Biochemist: A tryptophan in a loop of our target, a DinB family protein, lies against the nanobody meant to bind it.

The target is: MSDAACERKIALLRASWTYFDEVASRVSAELRKGPRGGGRDRDKIVRHANGAEIQEFAKKVGINTPHDAWRRPEDLRAHREAYCAAIREYNSRGAWARTWTVQYVIRHSAYHMLDHAWEMEDRDLSDGS

The starting nanobody is: QVQLVESGGGLVQPGGSLRLSCAASGFSISSSNVIQLGWFRQAPGQGLEAVAAIIPEDGSTYYADSVKGRFTISRDNSKNTLYLQMNSLRAEDTAVYYCAANTEPRRGLDDPWDYWGQGTLVTVSS

In silico complex, binder last:
């Protein structure tokens, strides 16, 4: 894709991180359970969403971040900057992200963050829900 | 029912050309639900290799380094068909070639390549 299109999609990915982090900071630690008493609480969702990006998505563009980096804000920030830089570099070469396209890496990464941000927000118990 | 059917494989001499076709049915390759279309190959005793892809949204194309400048992915929306033009063929291009599509609804989270053809054999040999 063009450099301009790549930057636009990266901006959307960054917005998904901002929204996810904001939601995680304000929802209750315990979340509303499903009809069968199932569902992950906030901290498990945060671990899963960041973990999937670190261990699955970013590895496809050659980023090898320690699996627990999400526990430290500075390390997570550095990971996200490295991930955006790798996305740009792969796009500039028209390179495959293993068997994924760069467009799908960005799309799936942003969707996964957004989906889990909505999961937490919909199940939040903070306001008498 | 989504189906992909490859054709155009065969025996060709080194330096020759072939055009592979992938006829799609059960969906339109021009639909906004089509995320990506691609070609993969598997040589005897080898793993699956991504060869080429096209992104319908913006027309972006991807190629394996081993085929850049020799292979061209394209499509004809009116025939609902994906193509792979293979020029300057080499012995190492011998493989079964598969067409694949990502038409995943937004809630699908697994492998992006949802649908696969049965393959067409290309043999490059003297």
């Amino acid at each position: 894709m063009s450099d301009a299109a790549c930057e636009r999609k990266i901006a959307l990915l960054r917005a998904s991180w901002t929204y996810f982090d904001e939601v995680a900071s304000r929802v209750s630690a315990e979340l509303r359970k499903g009809p069968r008493g199932g569902g992950r609480d906030r901290d498990k969702i945060v671990r899963h969403a960041n973990g999937a990006e670190i261990q699955e998505f970013a590895k496809k563009v050659g980023i090898n971040t320690p699996h627990d980096a999400w526990r430290r804000p500075e390390d997570l920030r550095a990971h996200r900057e490295a991930y955006c830089a790798a996305i740009r570099e792969y796009n500039s070469r028209g390179a495959w992200a293993r068997t994924w396209t760069v467009q799908y890496v960005i799309r799936h990464s942003a969707y996964h963050m957004l989906d889990h941000a909505w999961e937490m927000e919909d199940r939040d118990l903070s306001d008498g829900s | 029912q989504v189906q992909l059917v490859e054709s155009g494989g065969g025996l060709v001499q080194p330096g020759g050309s072939l055009r592979l076709s992938c006829a799609a049915s059960g969906f339109s390759i021009s639909s906004s639900n089509v995320i990506q279309l691609g070609w993969f190959r598997q040589a005897p005793g080898q793993g699956l290799e991504a060869v080429a892809a096209i992104i319908p949204e913006d027309g972006s194309t991807y190629y394996a380094d081993s085929v850049k400048g020799r292979f061209t992915i394209s499509r004809d929306n009116s025939k609902n068909t994906l193509y792979l033009q293979m020029n300057s063929l080499r012995a190492e291009d011998t493989a079964v070639y598969y067409c694949a599509a990502n038409t995943e609804p937004r809630r699908g989270l697994d492998d992006p390549w949802d649908y696969w053809g049965q393959g067409t054999l290309v043999t490059v040999s003297s």

How are swaps in the nanobody judged?

Structural biologist: Structures and outcomes alike come from prediction, with no assay behind them. Numbering runs sequentially along each chain, without an antibody scheme.

Biochemist: What happens with Glu57→Asp, Asn102→Trp and Asp110→Asn?

Structural biologist: Glu57 in CDR2 forms a salt bridge with target Lys9. In CDR3, Asn102 grazes target Tyr104 and Asp110 has no steady partner. Computed binding falls sharply, leaving no reliable pose. The shorter acid or bulky tryptophan may fit poorly.

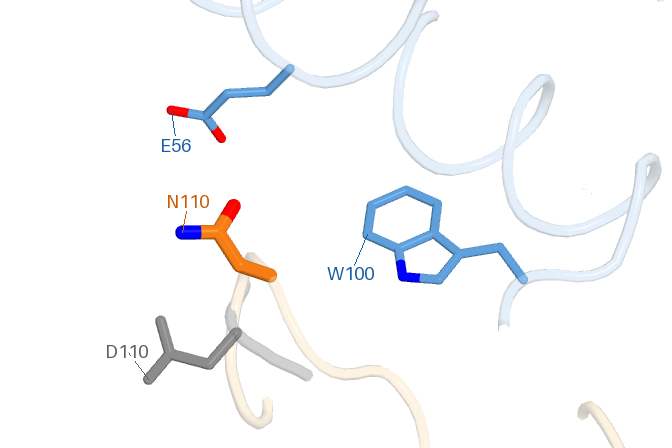
Asp110→Asn is overlaid on the earlier pose, with the old side chain gray, the new one orange, and target Glu56 and Trp100 blue. Here and below, any dashes link polar atoms that lie close in one sampled model; the description keeps to bonds found in a majority of the models.

Biochemist: And Pro56→Val, Gly108→Tyr and Leu109→Phe, again from the start?

Structural biologist: Only Leu109, in CDR3, reaches the target, brushing His108. Computed binding goes down. Phe109 packs against target His112, but binder Ser60 and Tyr62 lose hydrogen bonds to the target backbone, which may outweigh that gain.

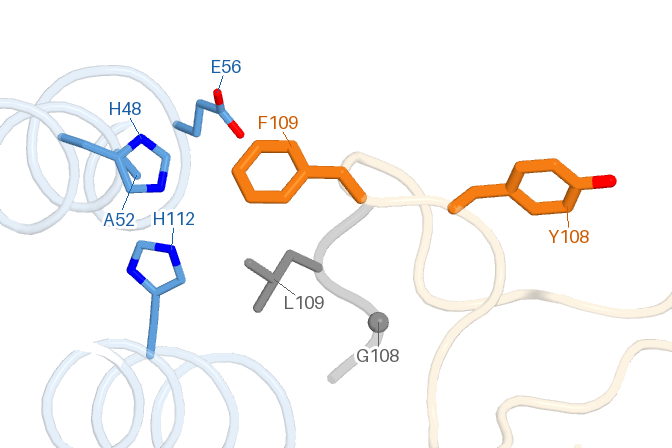
Leu109→Phe and Gly108→Tyr appear in the new pose with target His48, Ala52, Glu56 and His112.

Biochemist: What about Ser28→Asp, Glu57→Asp and Pro112→Tyr?

Structural biologist: Ser28 in CDR1 makes no steady contact, Glu57 has its salt bridge, and Pro112 in CDR3 rests against target Trp100 and Tyr104. Computed binding drops steeply. The placement is uncertain, but tyrosine might crowd those rings.

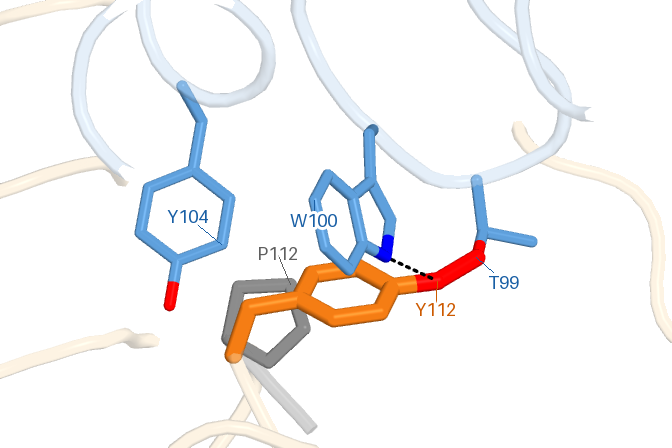
Pro112→Tyr is shown with target Thr99, Trp100 and Tyr104.

Biochemist: And Gln36→Leu, Ile55→Ser and Trp113→Gln?

Structural biologist: Gln36 hydrogen-bonds to target Thr101, and Ile55 covers target Thr101 and Gln103. Trp113 meets the target's loop tryptophan, Trp96, and bonds to its Thr99 backbone. Computed binding goes far down, with no dependable pose. Disturbing all three CDRs probably costs both packing and hydrogen bonds.

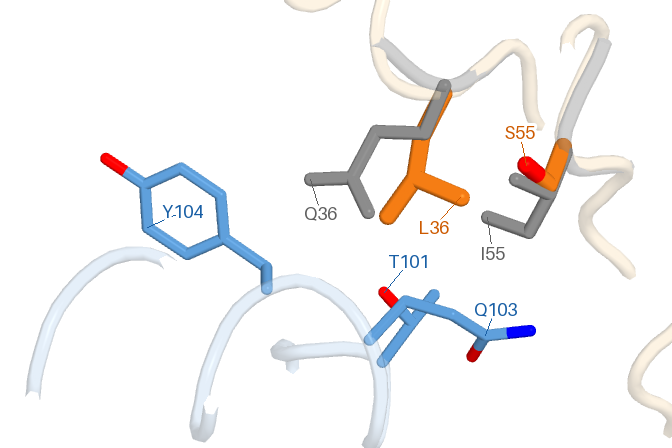
Gln36→Leu and Ile55→Ser are overlaid on the earlier pose beside target Thr101, Gln103 and Tyr104.

Biochemist: What does Pro112→Val do alone?

Structural biologist: It replaces the ring lying against target Trp100 and Tyr104, and computed binding declines. The pose becomes uncertain. Valine is also small and nonpolar, so proline's shape or its restraint on the loop probably matters.

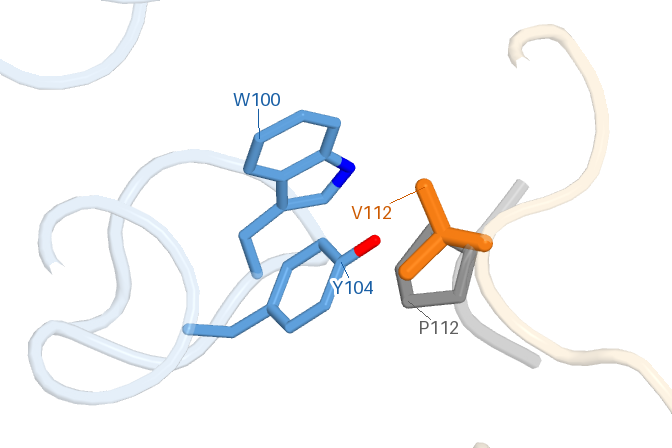
Pro112→Val is shown with target Trp100 and Tyr104.

Biochemist: How about Ile35→Thr, Ser60→Arg and Tyr62→Pro?

Structural biologist: Ile35 in CDR1 leans on target Arg107. In CDR2, Ser60 hydrogen-bonds to target Gln103 and the Met1 backbone. Tyr62 spreads across target Gly94, Ala95, Trp96 and Thr101, bonding to Gln103 and the Val102 backbone. Computed binding plunges, and no clear pose emerges. Losing the tyrosine is one plausible cause.

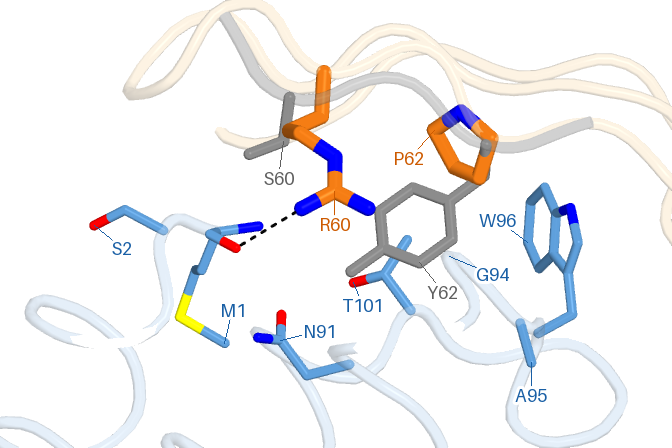
Tyr62→Pro and Ser60→Arg appear with target Met1, Gly94, Ala95, Trp96 and Thr101.

Biochemist: And Glu57→Asp, Asp58→Tyr and Tyr62→Arg?

Structural biologist: These alter the salt bridge, Asp58's light touch on target Met1 and Gln103, and the tyrosine's broad footprint. Computed binding falls a long way, without a settled pose. Flexible, charged arginine may be a poor substitute for the ring.

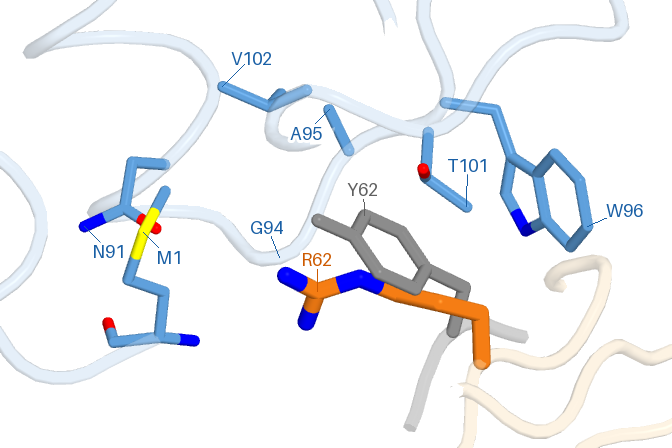
Tyr62→Arg is shown with target Gly94, Ala95, Trp96, Thr101 and Val102.

Biochemist: What about Tyr62→Asp by itself?

Structural biologist: That isolates the ring lying across the target loop. Computed binding drops sharply, and the nanobody has no reliable placement. Aspartate is probably too short and too charged to reproduce tyrosine's packing and hydrogen bonds.

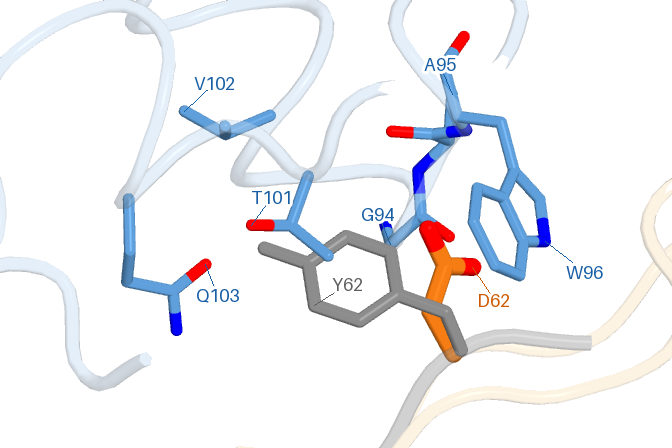
Tyr62→Asp is overlaid on the earlier pose near target Gly94, Trp96, Val102 and Gln103.

Biochemist: And Arg107→Pro, in the binder's CDR3?

Structural biologist: That arginine only skims target Tyr111. Computed binding goes up, making this the best design so far. Proline packs against the tyrosine, whose aromatic ring likely suits a compact nonpolar partner, and it may also steady the loop.

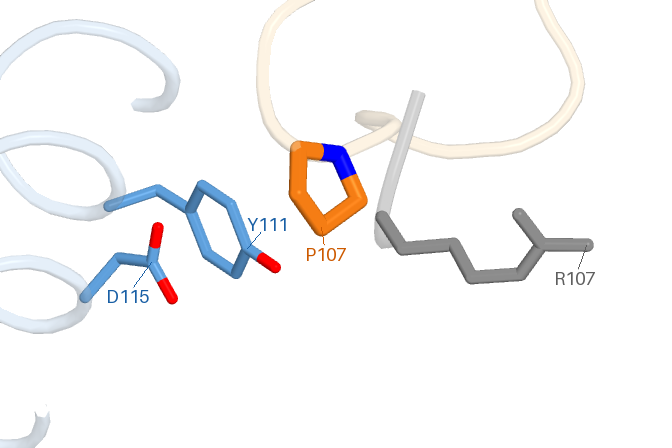
Binder Arg107→Pro is shown with target Tyr111 and Asp115.

Biochemist: Keeping that proline, what do Glu57→Asp, Asn102→Asp and Leu109→Pro do?

Structural biologist: Glu57 pairs with target Lys9, Asn102 now rests on target Tyr104, and Leu109 brushes target His108. Computed binding goes far down, with no trustworthy pose. A charge beside the ring or another proline could upset CDR3, though the shortened acid is also suspect.

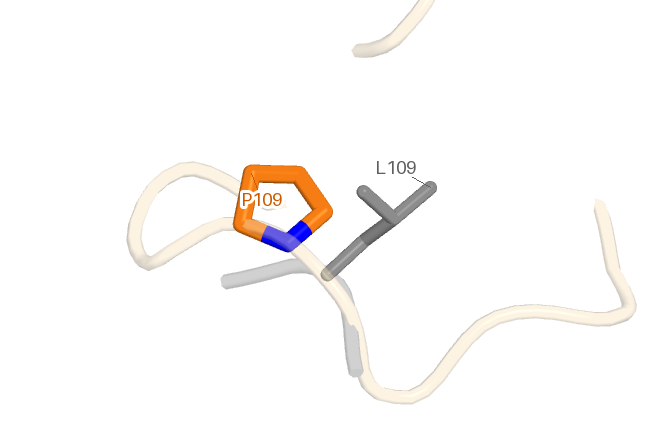
Leu109→Pro is shown with no target residue near enough to draw.

Biochemist: What about Ile35→Phe, Gly108→Tyr and Asp110→Gly?

Structural biologist: Ile35 contacts target Arg107, Gly108 has no steady partner, and Asp110 sits near the like charge of target Glu56. Computed binding rises, and all three swaps carry forward. Phe35 spans target Gln103, Tyr104 and Arg107, Gly110 grazes target Trp100, and Tyr108 stays unengaged. Broader packing and less repulsion could both help.

Elsewhere, framework Phe40 gains target Trp96, and binder Lys68 bonds to the backbone of target Arg93. The Glu57 salt bridge is lost, along with binder Tyr63's backbone bond to target Trp96 and Asn102's packing.

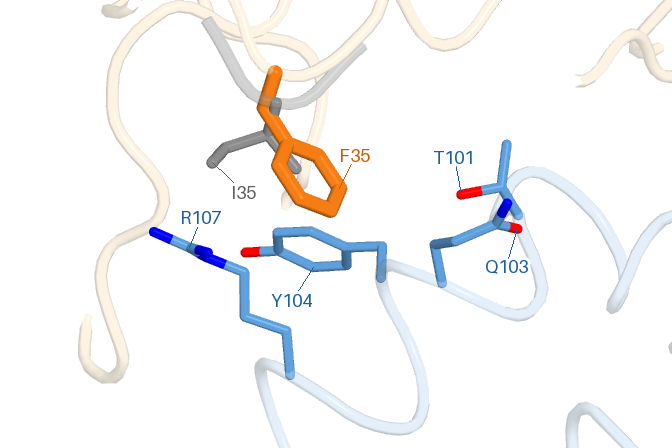
Ile35→Phe is shown with target Thr101, Gln103, Tyr104 and Arg107.

Biochemist: And Phe35→Ile, Glu57→Asp and Pro105→Phe?

Structural biologist: Phe35 holds that wider patch, Glu57 now hardly reaches target Lys9, and Pro105 in CDR3 skims target Tyr104, Arg107 and Tyr111. Computed binding falls steeply, leaving the pose unresolved. Lost aromatic packing or a reshaped CDR3 might explain it.

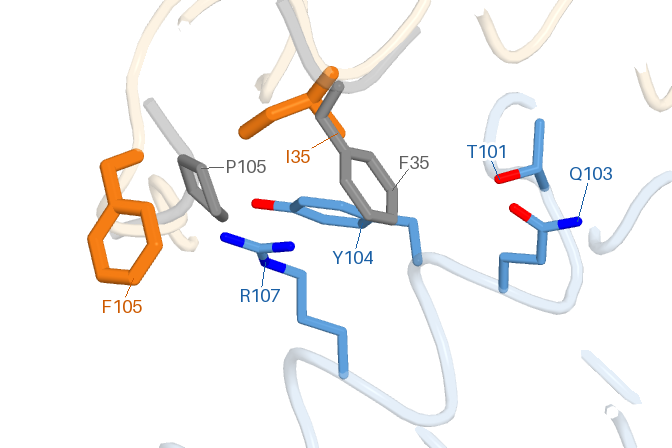
Phe35→Ile and Pro105→Phe appear with target Thr101, Gln103, Tyr104 and Arg107.

Biochemist: How about Asn33→Ser, Pro105→Leu and Leu109→Ser?

Structural biologist: Pro105 has those light contacts, while Asn33 in CDR1 and Leu109 have no steady ones. Computed binding goes up, so this becomes the best design so far. None of the new side chains holds the target. However, binder Tyr108 now hydrogen-bonds to target Tyr104 and His108, and the Glu57 salt bridge returns, although Pro107 leaves target Tyr111. The benefit looks indirect, perhaps from CDR3 settling differently.

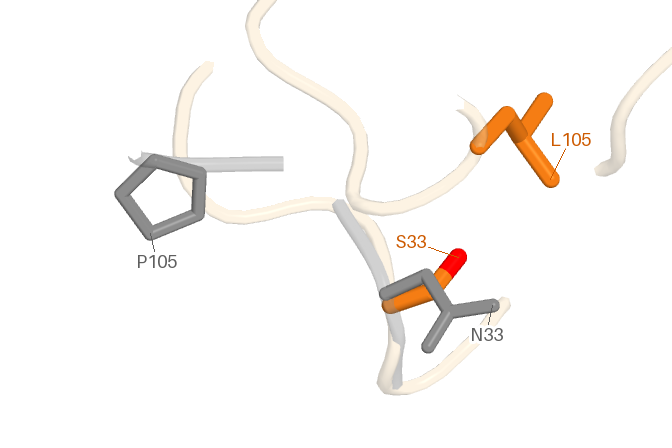
Pro105→Leu and Asn33→Ser appear in the new pose, with no target residue near enough to draw.

Biochemist: What do Phe35→His, Tyr62→Leu and Gly110→Tyr do?

Structural biologist: Phe35 lies on the target helix, Tyr62 covers the adjoining loop, and Gly110's backbone now bonds to target Tyr104. Computed binding drops heavily. His35 hydrogen-bonds to target Arg107 but packs only there, Leu62 keeps some packing without tyrosine's hydrogen bonds, and Tyr110 makes glancing contacts. Binder Tyr108 also loses its bond to target Tyr104. These losses probably add up.

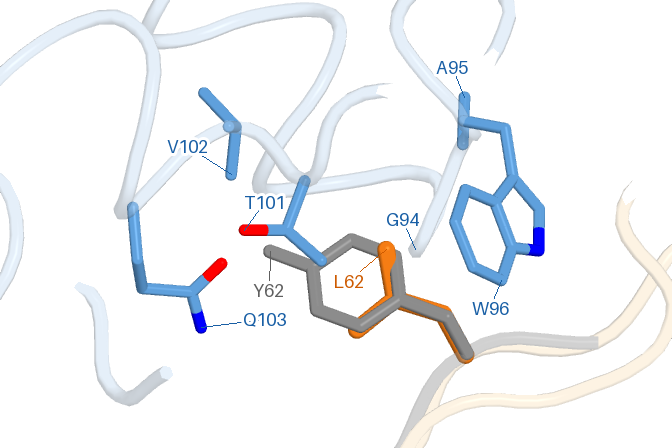
Tyr62→Leu is shown with target Gly94, Trp96, Thr101, Val102 and Gln103.

Biochemist: And Ile55→Leu, Tyr62→Glu and Tyr108→Asn?

Structural biologist: Ile55 and Tyr62 share target Thr101 and Gln103, while Tyr108 adds packing against target His108 and Tyr111 to its hydrogen bonds. Computed binding plummets, with no convincing pose. Replacing both rings with polar side chains likely sacrifices too much contact surface.

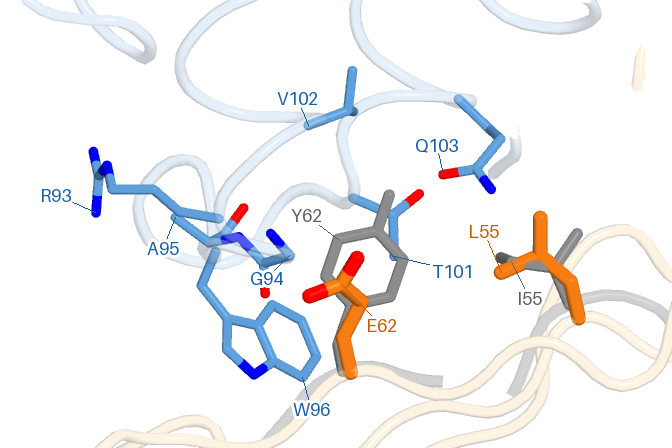
Tyr62→Glu and Ile55→Leu are overlaid on the earlier pose near target Trp96, Thr101 and Gln103.

Biochemist: What about Ser33→Asp, Phe35→Ile and Glu57→Asp?

Structural biologist: Ser33 has no steady partner, Phe35 covers its helical patch, and Glu57 pairs with target Lys9. Computed binding goes far down. No pose is dependable, but a smaller hydrophobe and a shorter acid could weaken both contacts.

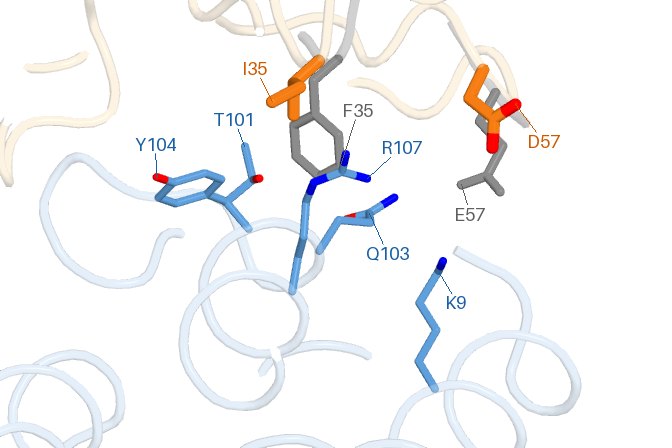
Phe35→Ile and Glu57→Asp appear with target Lys9, Gln103, Tyr104 and Arg107.

Biochemist: And restoring starting residues with Phe35→Ile, Pro107→Arg and Gly110→Asp?

Structural biologist: Phe35 and Gly110 both engage target Tyr104, while Pro107 has no steady contact. Computed binding falls sharply. Ile35 reaches only target Arg107, binder Arg107 finds no partner, and positions 108 and 110 lose their bonds to target Tyr104. New hydrogen bonds from binder Asp58 and Tyr63 apparently cannot compensate.

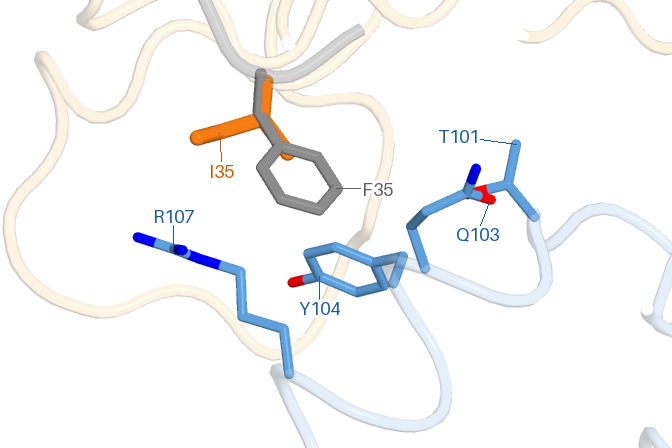
Phe35→Ile is shown with target Thr101, Gln103, Tyr104 and Arg107.

Biochemist: What does Ile55→His do?

Structural biologist: Ile55 sits against target Thr101 and Gln103. Computed binding drops steeply. Histidine keeps only the Gln103 contact, while Phe40 loses target Trp96 and Ser60 its bond to target Met1. A flat, polar ring probably fills this space less well than a branched hydrophobe.

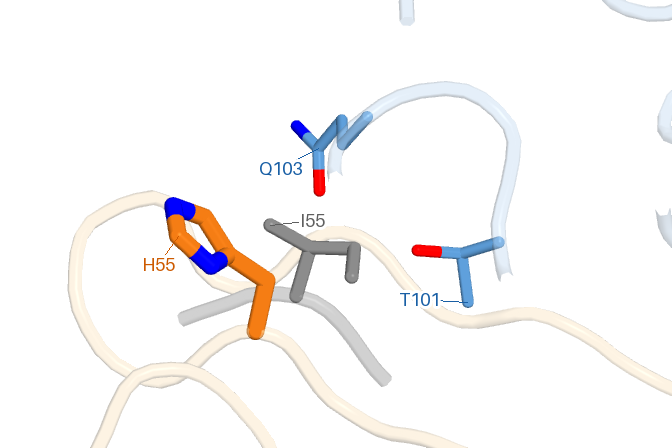
Ile55→His is shown with target Thr101 and Gln103.

Biochemist: Which design comes out best overall?

Structural biologist: The one carrying Asn33→Ser, Ile35→Phe, Pro105→Leu, Arg107→Pro, Gly108→Tyr, Leu109→Ser and Asp110→Gly. Its computed binding is far above the start's, and its interface is confidently predicted.

Its sequence is: QVQLVESGGGLVQPGGSLRLSCAASGFSISSSSVFQLGWFRQAPGQGLEAVAAIIPEDGSTYYADSVKGRFTISRDNSKNTLYLQMNSLRAEDTAVYYCAANTELRPYSGDPWDYWGQGTLVTVSS

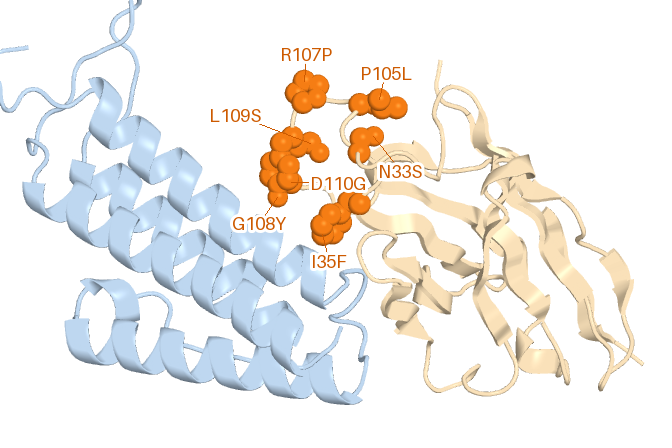
The whole complex shows the target pale blue, the binder pale orange, and side chains changed from the start as orange spheres.

Biochemist: So what does this target want from a binder?

Structural biologist: The predictions favor close packing from target Gly94 to Tyr104. Single swaps support tyrosine at binder position 62 for its ring and hydrogen bonds, branched isoleucine at 55, and compact proline at 112. Binder Phe40, Ala50, Ala53 and Trp113 give target Trp96 nonpolar neighbors, while Gln36 and Ser60 supply hydrogen bonds.

Along the target helix, the predictions favor Phe35, a hydrogen-bonding Tyr108 and a small, uncharged Gly110, though these arrive together and none earns separate credit. Proline at binder 107 helps when introduced alone, even if its contact later fades.

They argue against losing Tyr62, putting histidine at 55, or replacing Pro112, and more tentatively against an acid near target Glu56. Glutamate is the safer partner for target Lys9: every variant with Glu57→Asp has much lower computed binding, although that swap never appears alone.